# Minibinder variants against SCP1

The target is the SPbeta prophage-derived stress response protein SCP1 from Bacillus subtilis.

Target sequence: MEFKVGQDVSEIWNIHGSILPEVLMYMFPRSDESYDWEFVNDNGRHIFTAWRKSEPIPTLEEIEKAAIELEEKKNAPKPKTLEERVADLEKQVAYLTSKVEGTN

Starting binder: SPPPIRTWIVDGREPPLEDGTAPGIASRRLPNGRELIRAVTVPISDIRYEAPGVYVVDLLDPYAPADDPDQ

Backbone model:
């Protein structure tokens, strides 16, 4: 099967725990312009509708390999992050504040 | 006021690079019931933490997908 503009890509839309747009974003993280590629979901059918990059459209083999790599990255331990720790602290403050509210 | 277009950012440990932007995926339901899904690039300053591994941007996209894709 060939990956090309106009193709129904529903069979590969979900690929190794990601969706096809995530895999393309991983493969091509830099954009020359907005809207480098597009898909349309037409009543549950996903159609590949545009490719605007000068690079050739990747092959299905390249897409599958990238999807596997992306899955491995998603399963790696996350090095996290002041934002996540701040969110946890905010929840702890709210909880402790509600417990203090009843001491008088 | 009109609802913003929500953009989901792929959870990357190093999403922002040299120009202060990050890649994202925007989706928009069209009036005919079809869903348009596009690659976008968003400023890091517009990104908000929503949950572990989930970041969102609310955009008023001047190149709305319901129009011409070149806009």
């Amino acid at each position: 099967m060939e990956f090309k503009v106009g193709q129904d890509v529903s069979e590969i839309w979900n690929i190794h725990g990601s969706i096809l747009p995530e895999v393309l974003m991983y493969m091509f993280p830099r954009s020359d312009e907005s809207y480098d590629w597009e898909f349309v979901n037409d009543n549950g059918r996903h159609i590949f509708t545009a490719w605007r990059k000068s690079e050739p459209i990747p092959t299905l083999e390249e897409i599958e390999k990238a999807a596997i790599e992306l899955e491995e990255k998603k399963n790696a331990p996350k090095p996290k992050t002041l934002e996540e720790r701040v969110a946890d602290l905010e929840k702890q403050v709210a909880y402790l504040t509600s417990k203090v509210e009843g001491t008088n | 006021s009109p609802p913003p277009i929500r953009t989901w950012i792929v959870d990357g440990r190093e999403p922002p690079l040299e120009d202060g932007t990050a890649p994202g995926i925007a989706s928009r339901r069209l009036p005919n019931g079809r869903e348009l899904i596009r690659a976008v690039t968003v400023p890091i300053s517009d990104i908000r933490y929503e949950a572990p591994g989930v970041y969102v941007v609310d955009l008023l996209d001047p190149y709305a997908p319901a129009d011409d894709p070149d806009q």

Every structure and effect described here comes from computational prediction, and none has been measured.

1. Applied to the starting design, our first incumbent, A39G/V40A is predicted to be binding-neutral. In the binder's third strand, Ala39 makes backbone hydrogen bonds with target Tyr35 and Trp37. Gly39 pairs with target Asp36 and Trp37 in a shifted pose, but gives up packing against Trp37. The smaller Ala40 still reaches target Tyr35. The incumbent stays.

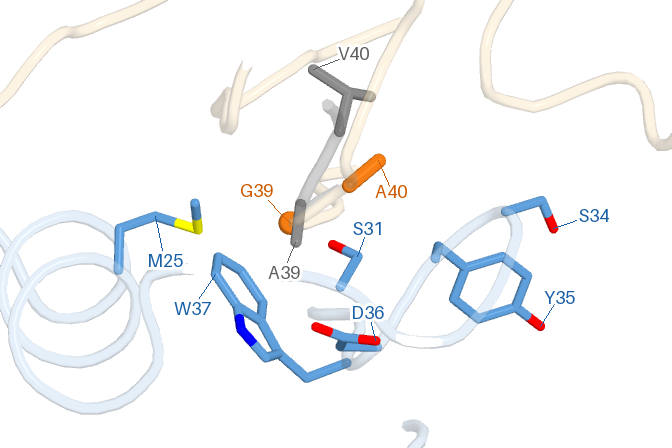
A39G/V40A near target Tyr35, Asp36 and Trp37, with old side chains gray, new ones orange and target residues blue. Throughout, dashed lines are the polar contacts of just the one model drawn; the description keeps to bonds found in a majority of the models.

2. Here's the takeaway for P23S/A39Q: predicted binding deteriorates. Pro23, in the binder's second strand, rests against target Met25, while serine finds no lasting partner. Gln39 trades the backbone pairing for contacts with target Glu22, Met25 and Glu33 in a different pose. Losing that pairing may be costly, though either mutation could be responsible.

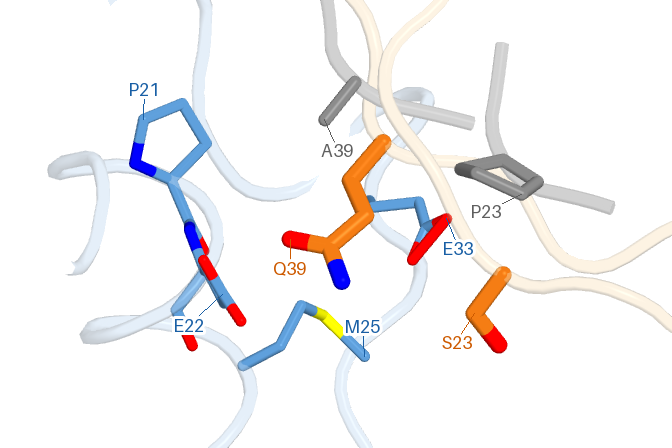
P23S/A39Q near target Glu22, Met25 and Glu33, with the old binder overlaid on the new pose.

3. As a result of Y49K/D61K, predicted affinity holds. The binder's fourth strand loses the contact between Tyr49 and target Glu84, and loop position 61 has no stable partner with either charge. The pose shifts, bringing binder Arg13 to target Met25 and Tyr26. Tyr49 appears dispensable here, but neither mutation is kept.

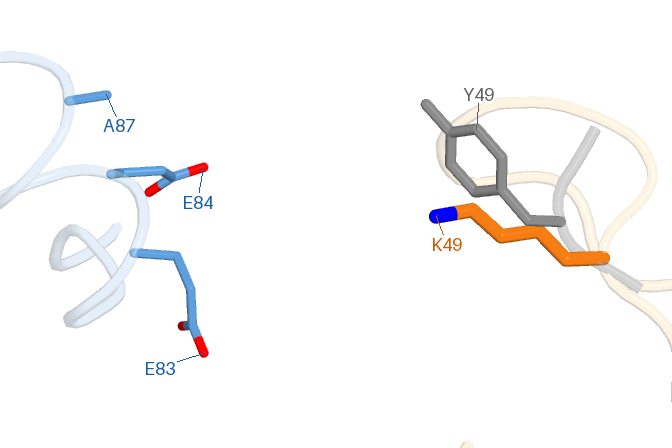
Y49K with target Glu83, Glu84 and Ala87.

4. Applied to the incumbent, A39M is binding-neutral in the prediction. Methionine preserves the backbone bonds to target Tyr35 and Trp37 and extends its packing across Tyr35 and Asp36. Meanwhile, binder Pro23 slips off target Met25. A long, flexible side chain seems to fit without offering an advantage.

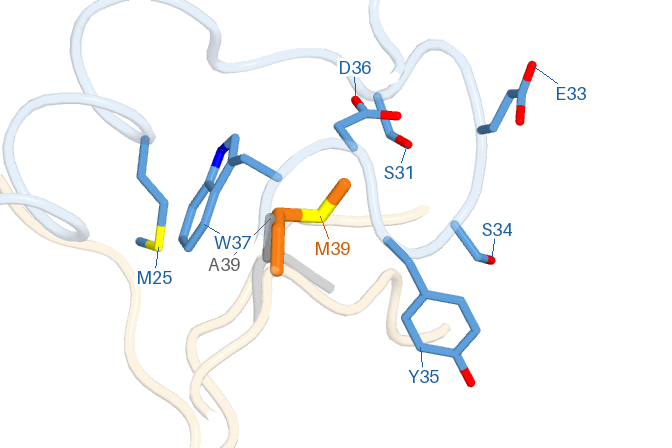
A39M with target Tyr35, Asp36 and Trp37.

5. The takeaway for D61V/P69Y is that modelled binding deteriorates. Both mutations sit in binder loops. Position 61 remains unengaged, while Tyr69 lies against target Tyr35, where proline only grazed target Glu38. In the shifted pose, binder Ala39 loses its backbone bond to Tyr35 and binder Arg38 stops packing against Glu38. The new aromatic contact may come at the third strand's expense.

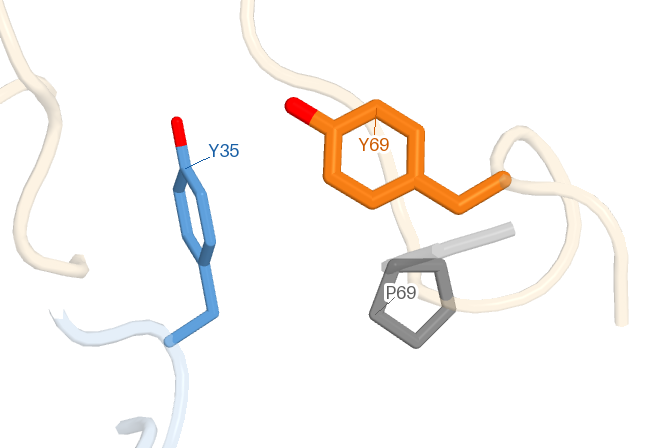
P69Y beside target Tyr35, with the old binder overlaid on the new pose.

6. As a result of A39I, computed affinity decreases. Isoleucine keeps alanine's backbone bonds and touches target Tyr35, Asp36 and Trp37, just as methionine did, so these contacts don't explain the drop. One possibility is that a side chain branching so close to the backbone is harder to accommodate.

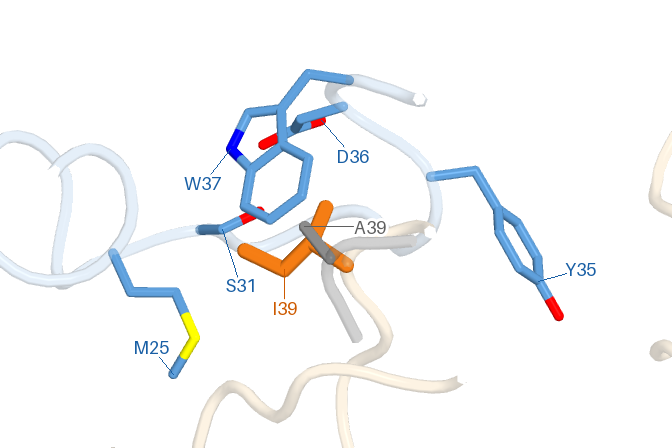
A39I with target Tyr35, Asp36 and Trp37.

7. Applied to the incumbent, I25T/Y63L strongly disfavors predicted binding, and no reliable pose emerges. Binder Ile25, in the second strand, had covered target Pro21, Glu22 and Met25, while loop residue Tyr63 engaged target Tyr35. Threonine is smaller and more polar than isoleucine, and leucine lacks tyrosine's ring, so either patch may suffer.

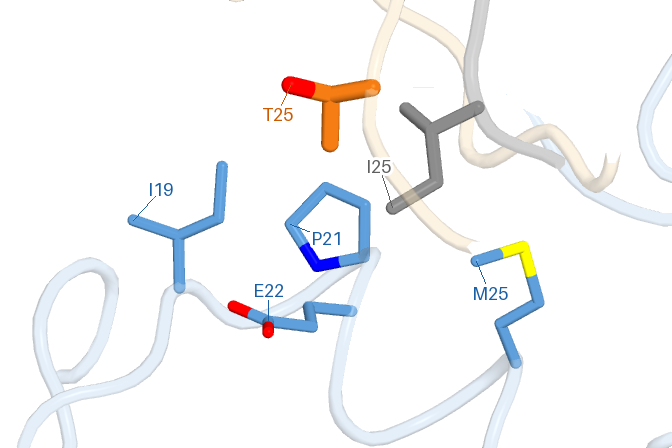
I25T with target Ile19, Pro21, Glu22 and Met25.

8. Here's the takeaway for G24V/A39G: predicted binding improves. Val24, in the second strand, only brushes target Met25, as glycine did. Gly39 again pairs with the backbone of target Asp36 and Trp37. As the pose shifts, binder Glu14 reaches target Met25, Thr41 bonds to the backbone of target Pro29, and Tyr63 meets target Arg52. This repositioning may explain the gain, though neither mutation is tested alone. The mutant becomes the incumbent.

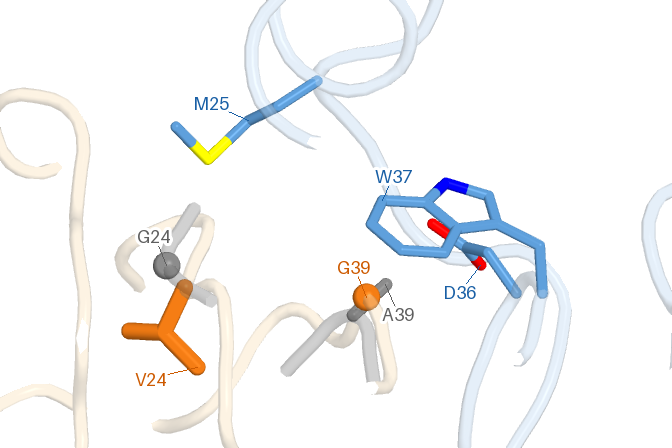
G24V/A39G with target Met25, Asp36 and Trp37.

9. As a result of E14M/V40A, expected affinity decreases sharply. In the incumbent, loop residue Glu14 leans on target Met25, and Val40 sits against target Ser34 and Tyr35. The mutant cannot be placed with confidence, and this pair alone doesn't reveal which change matters.

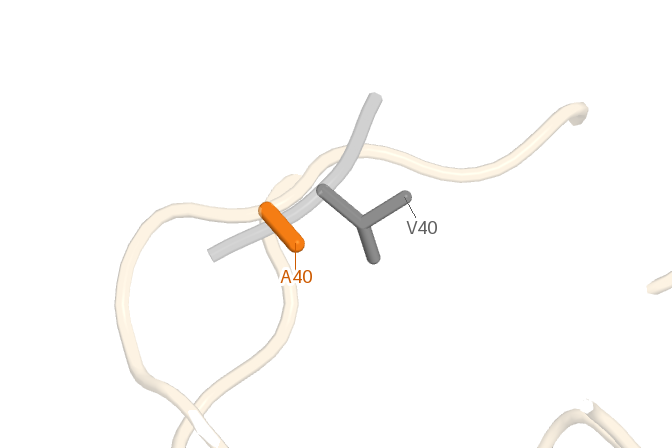
V40A, with the old binder overlaid on the new pose and no target residue close enough to draw.

10. Applied alone to the incumbent, V40A strongly disfavors modelled binding and leaves the pose uncertain. Trimming valine is therefore enough for a large drop, plausibly because alanine offers less surface to target Ser34 and Tyr35. Yet mutant 1, which differs only in having Gly24, tolerates Ala40, so the need for valine seems to depend on context.

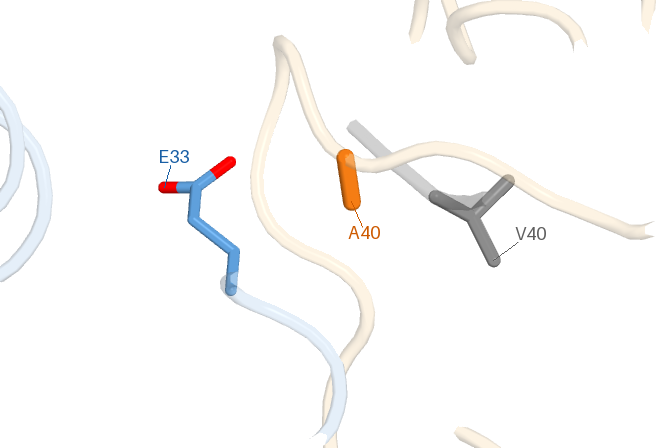
V40A and target Glu33, with the old binder overlaid on the new pose.

11. For G33Q, the takeaway is that predicted binding deteriorates badly, with no dependable pose. Binder Gly33 has no persistent target contact, so lost contacts offer no explanation. It sits at the start of the third strand, where the fold may need backbone angles that glycine adopts most easily.

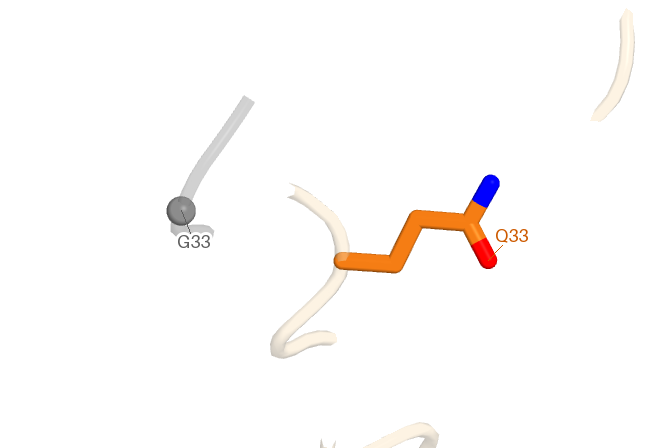
G33Q, with the old binder overlaid on the new pose and no target residue within drawing range.

12. As a result of T41Q, computed affinity holds. Thr41, in the binder's third strand, hydrogen-bonds to the backbone of target Pro29 and Ser31, whereas glutamine concentrates its bonds on Ser31. Either polar side chain seems to suit this target loop, and the incumbent keeps threonine.

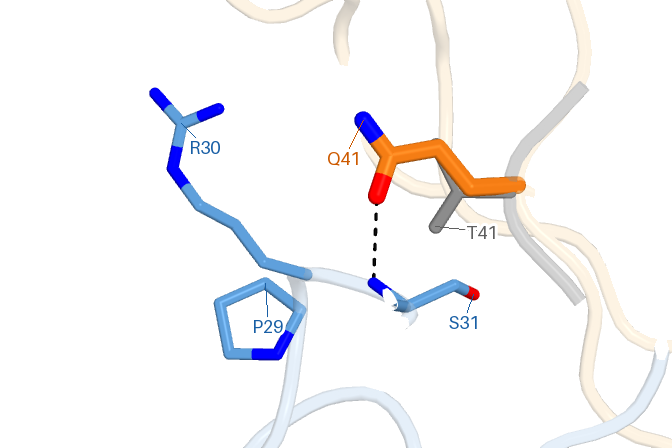
T41Q with target Pro29, Arg30 and Ser31.

13. Applied to the incumbent, L17E/V40A heavily disfavors predicted binding and yields no trustworthy pose. Binder loop residue Leu17 had only skimmed target Pro29 and Arg30. Replacing Val40, which rests on target Ser34 and Tyr35, is already damaging by itself, so we learn little about Glu17 except that it provides no rescue.

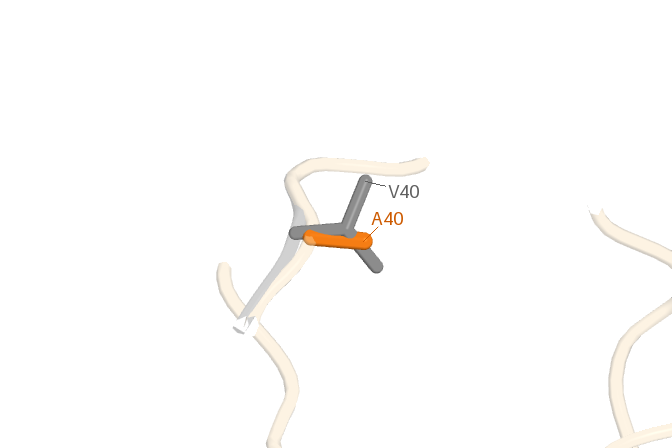
The V40A site, with the old binder overlaid on the new pose and no target residue near enough to show.

14. Here's the takeaway for G12L/P31K: modelled binding improves. Neither binder loop position holds a target contact before or after. However, binder Arg13 now packs against target Glu22 and forms a salt bridge with it, while binder Glu14 leaves target Met25. The benefit may come indirectly, from a loop that presents positive charge to an acidic residue. Both mutations carry forward.

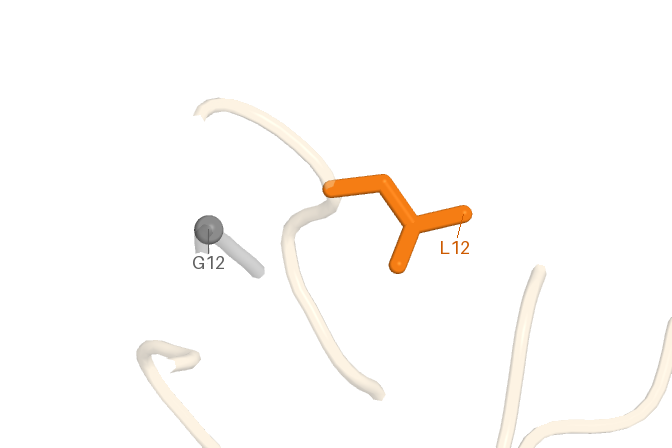
G12L, with no target residue close enough to draw.

15. As a result of E14M/N32S, predicted affinity increases. Binder Glu14 had been sitting near target Glu22, another negative charge. Methionine removes that likely repulsion and packs against target Glu22 and Met25, while binder Ile25 gains target Ile19. Loop position 32 stays out of contact, making Met14 the likelier contributor, though it isn't isolated. Both mutations join the incumbent.

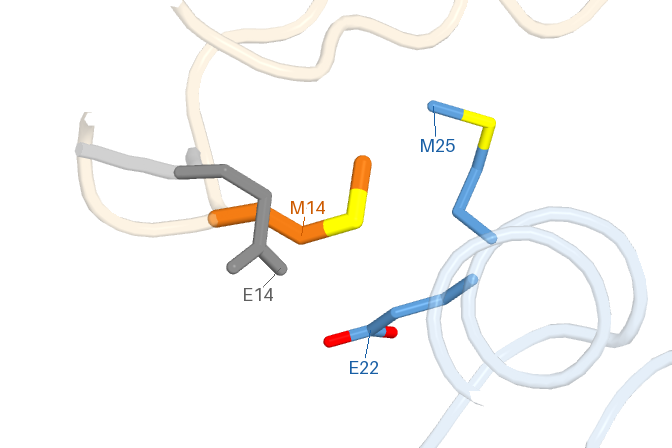
E14M with target Glu22 and Met25.

16. Applied to the incumbent, E35Y/P62W is expected to be binding-neutral. Binder position 35, in the third strand, pairs with target Asn41 through its backbone, which tyrosine does too. In a binder loop, Trp62 keeps proline's packing against target Tyr35 and adds a backbone hydrogen bond to it. Binder Leu60 loses its own bond there and Arg13 loses its salt bridge, perhaps offsetting the gains. Neither mutation is kept.

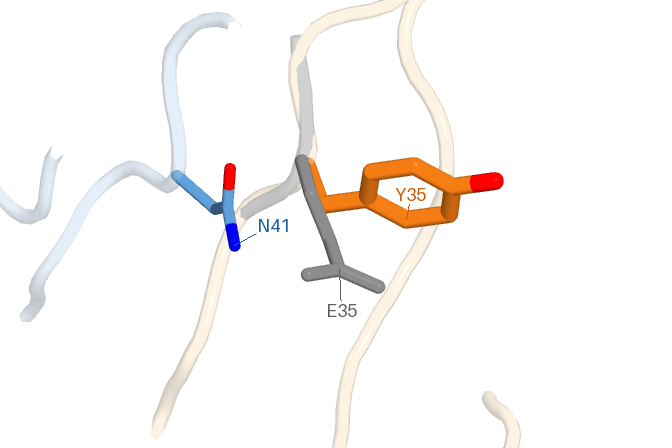
E35Y beside target Asn41, with the old binder overlaid on the new pose.

17. The takeaway for A26L is that predicted binding improves. In the binder's second strand, Ala26 has no regular target partner, and leucine makes only glancing contact with target Tyr35. Binder Leu36 also settles against target Glu38. With so little direct contact, the larger hydrophobic side chain may help by supporting the binder's sheet. This mutant is the new incumbent.

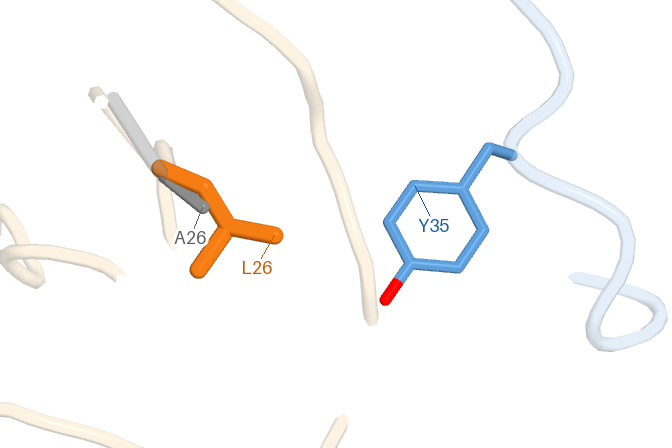
A26L with target Tyr35.

18. As a result of R34K/E35Y, modelled affinity holds. In the third strand, Lys34 lies against target Val40 and Asp42 as arginine did and makes a salt bridge to Asp42, while binder Tyr35 retains the backbone bond to target Asn41. Elsewhere, binder Arg13 loses its salt bridge. Either positive residue appears to suit position 34, and the incumbent stands.

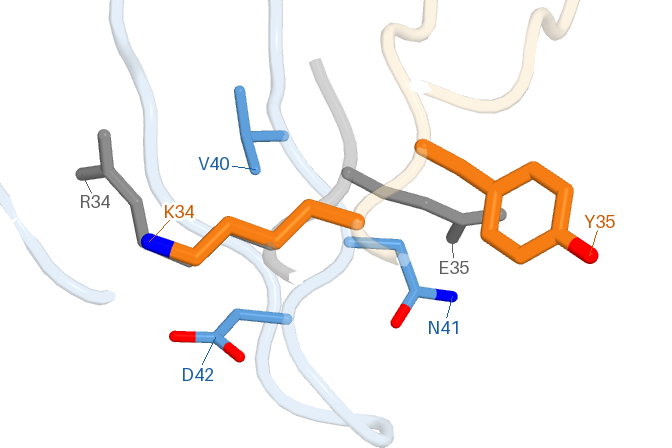
R34K/E35Y with target Val40, Asn41 and Asp42.

19. Applied to the incumbent, M14E/Y63F disfavors predicted binding. In the binder's loops, Glu14 keeps target Met25 and gains Tyr26 and a salt bridge to Lys73, but gives up Glu22. Phe63 retains target Arg52 and adds Tyr35. Binder Arg13 and Ile25 both lose target Ile19. The result fits a preference for methionine at position 14, although the missing hydroxyl at position 63 could also matter.

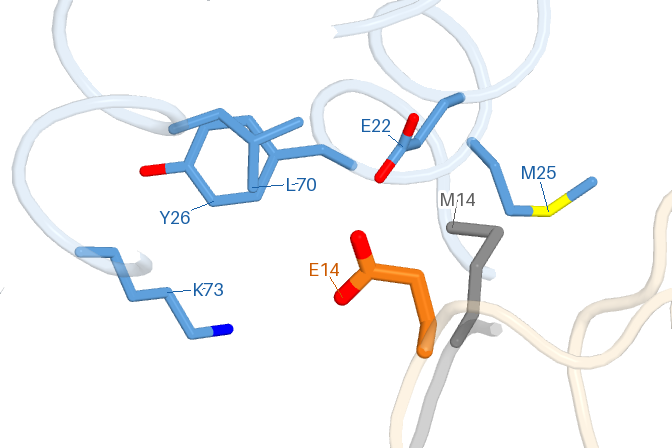
M14E near target Glu22, Met25, Tyr26 and Lys73, with the old binder overlaid on the new pose.

The best design overall is mutant 17, which carries G12L/E14M/G24V/A26L/P31K/N32S/A39G. Its predicted binding is far better than the starting design's, and its interface is modelled with confidence.

Final binder: SPPPIRTWIVDLRMPPLEDGTAPVILSRRLKSGRELIRGVTVPISDIRYEAPGVYVVDLLDPYAPADDPDQ

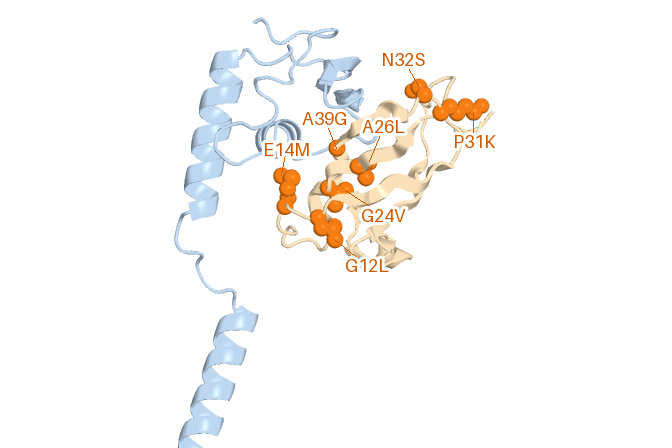
The final complex, with the target pale blue, the binder pale orange and side chains that differ from the start as orange spheres.

So what does SCP1 want from a binder? The predictions favor a strand that pairs with the target's own, with binder positions 35 and 37 making backbone bonds to target Asn41 and Phe39. Position 35 accepts glutamate or tyrosine, while hydrophobic Ile37 covers target Trp13 and Phe39. Positive side chains meet the nearby acids: arginine or lysine at 34 beside target Asp42, and Arg38 against target Glu38.

At the target patch formed by Ile19, Pro21, Glu22 and Met25, the favored design offers hydrophobic Ile25 and Met14 along with positive Arg13. Binder Leu59, Leu60 and Pro62 gather around target Tyr35, aromatic Tyr63 meets target Arg52, and a polar residue at 41 bonds to the target loop around Pro29. The predictions also favor residues with little direct contact in the final complex, namely Leu26, Gly33, and the combination of Val24, Gly39 and Val40.

The changes they discourage are shrinking Val40 in that combination, putting glutamine at 33 and placing isoleucine at 39. Paired mutations suggest, less certainly, avoiding a negative charge at 14 and a small polar side chain at 25.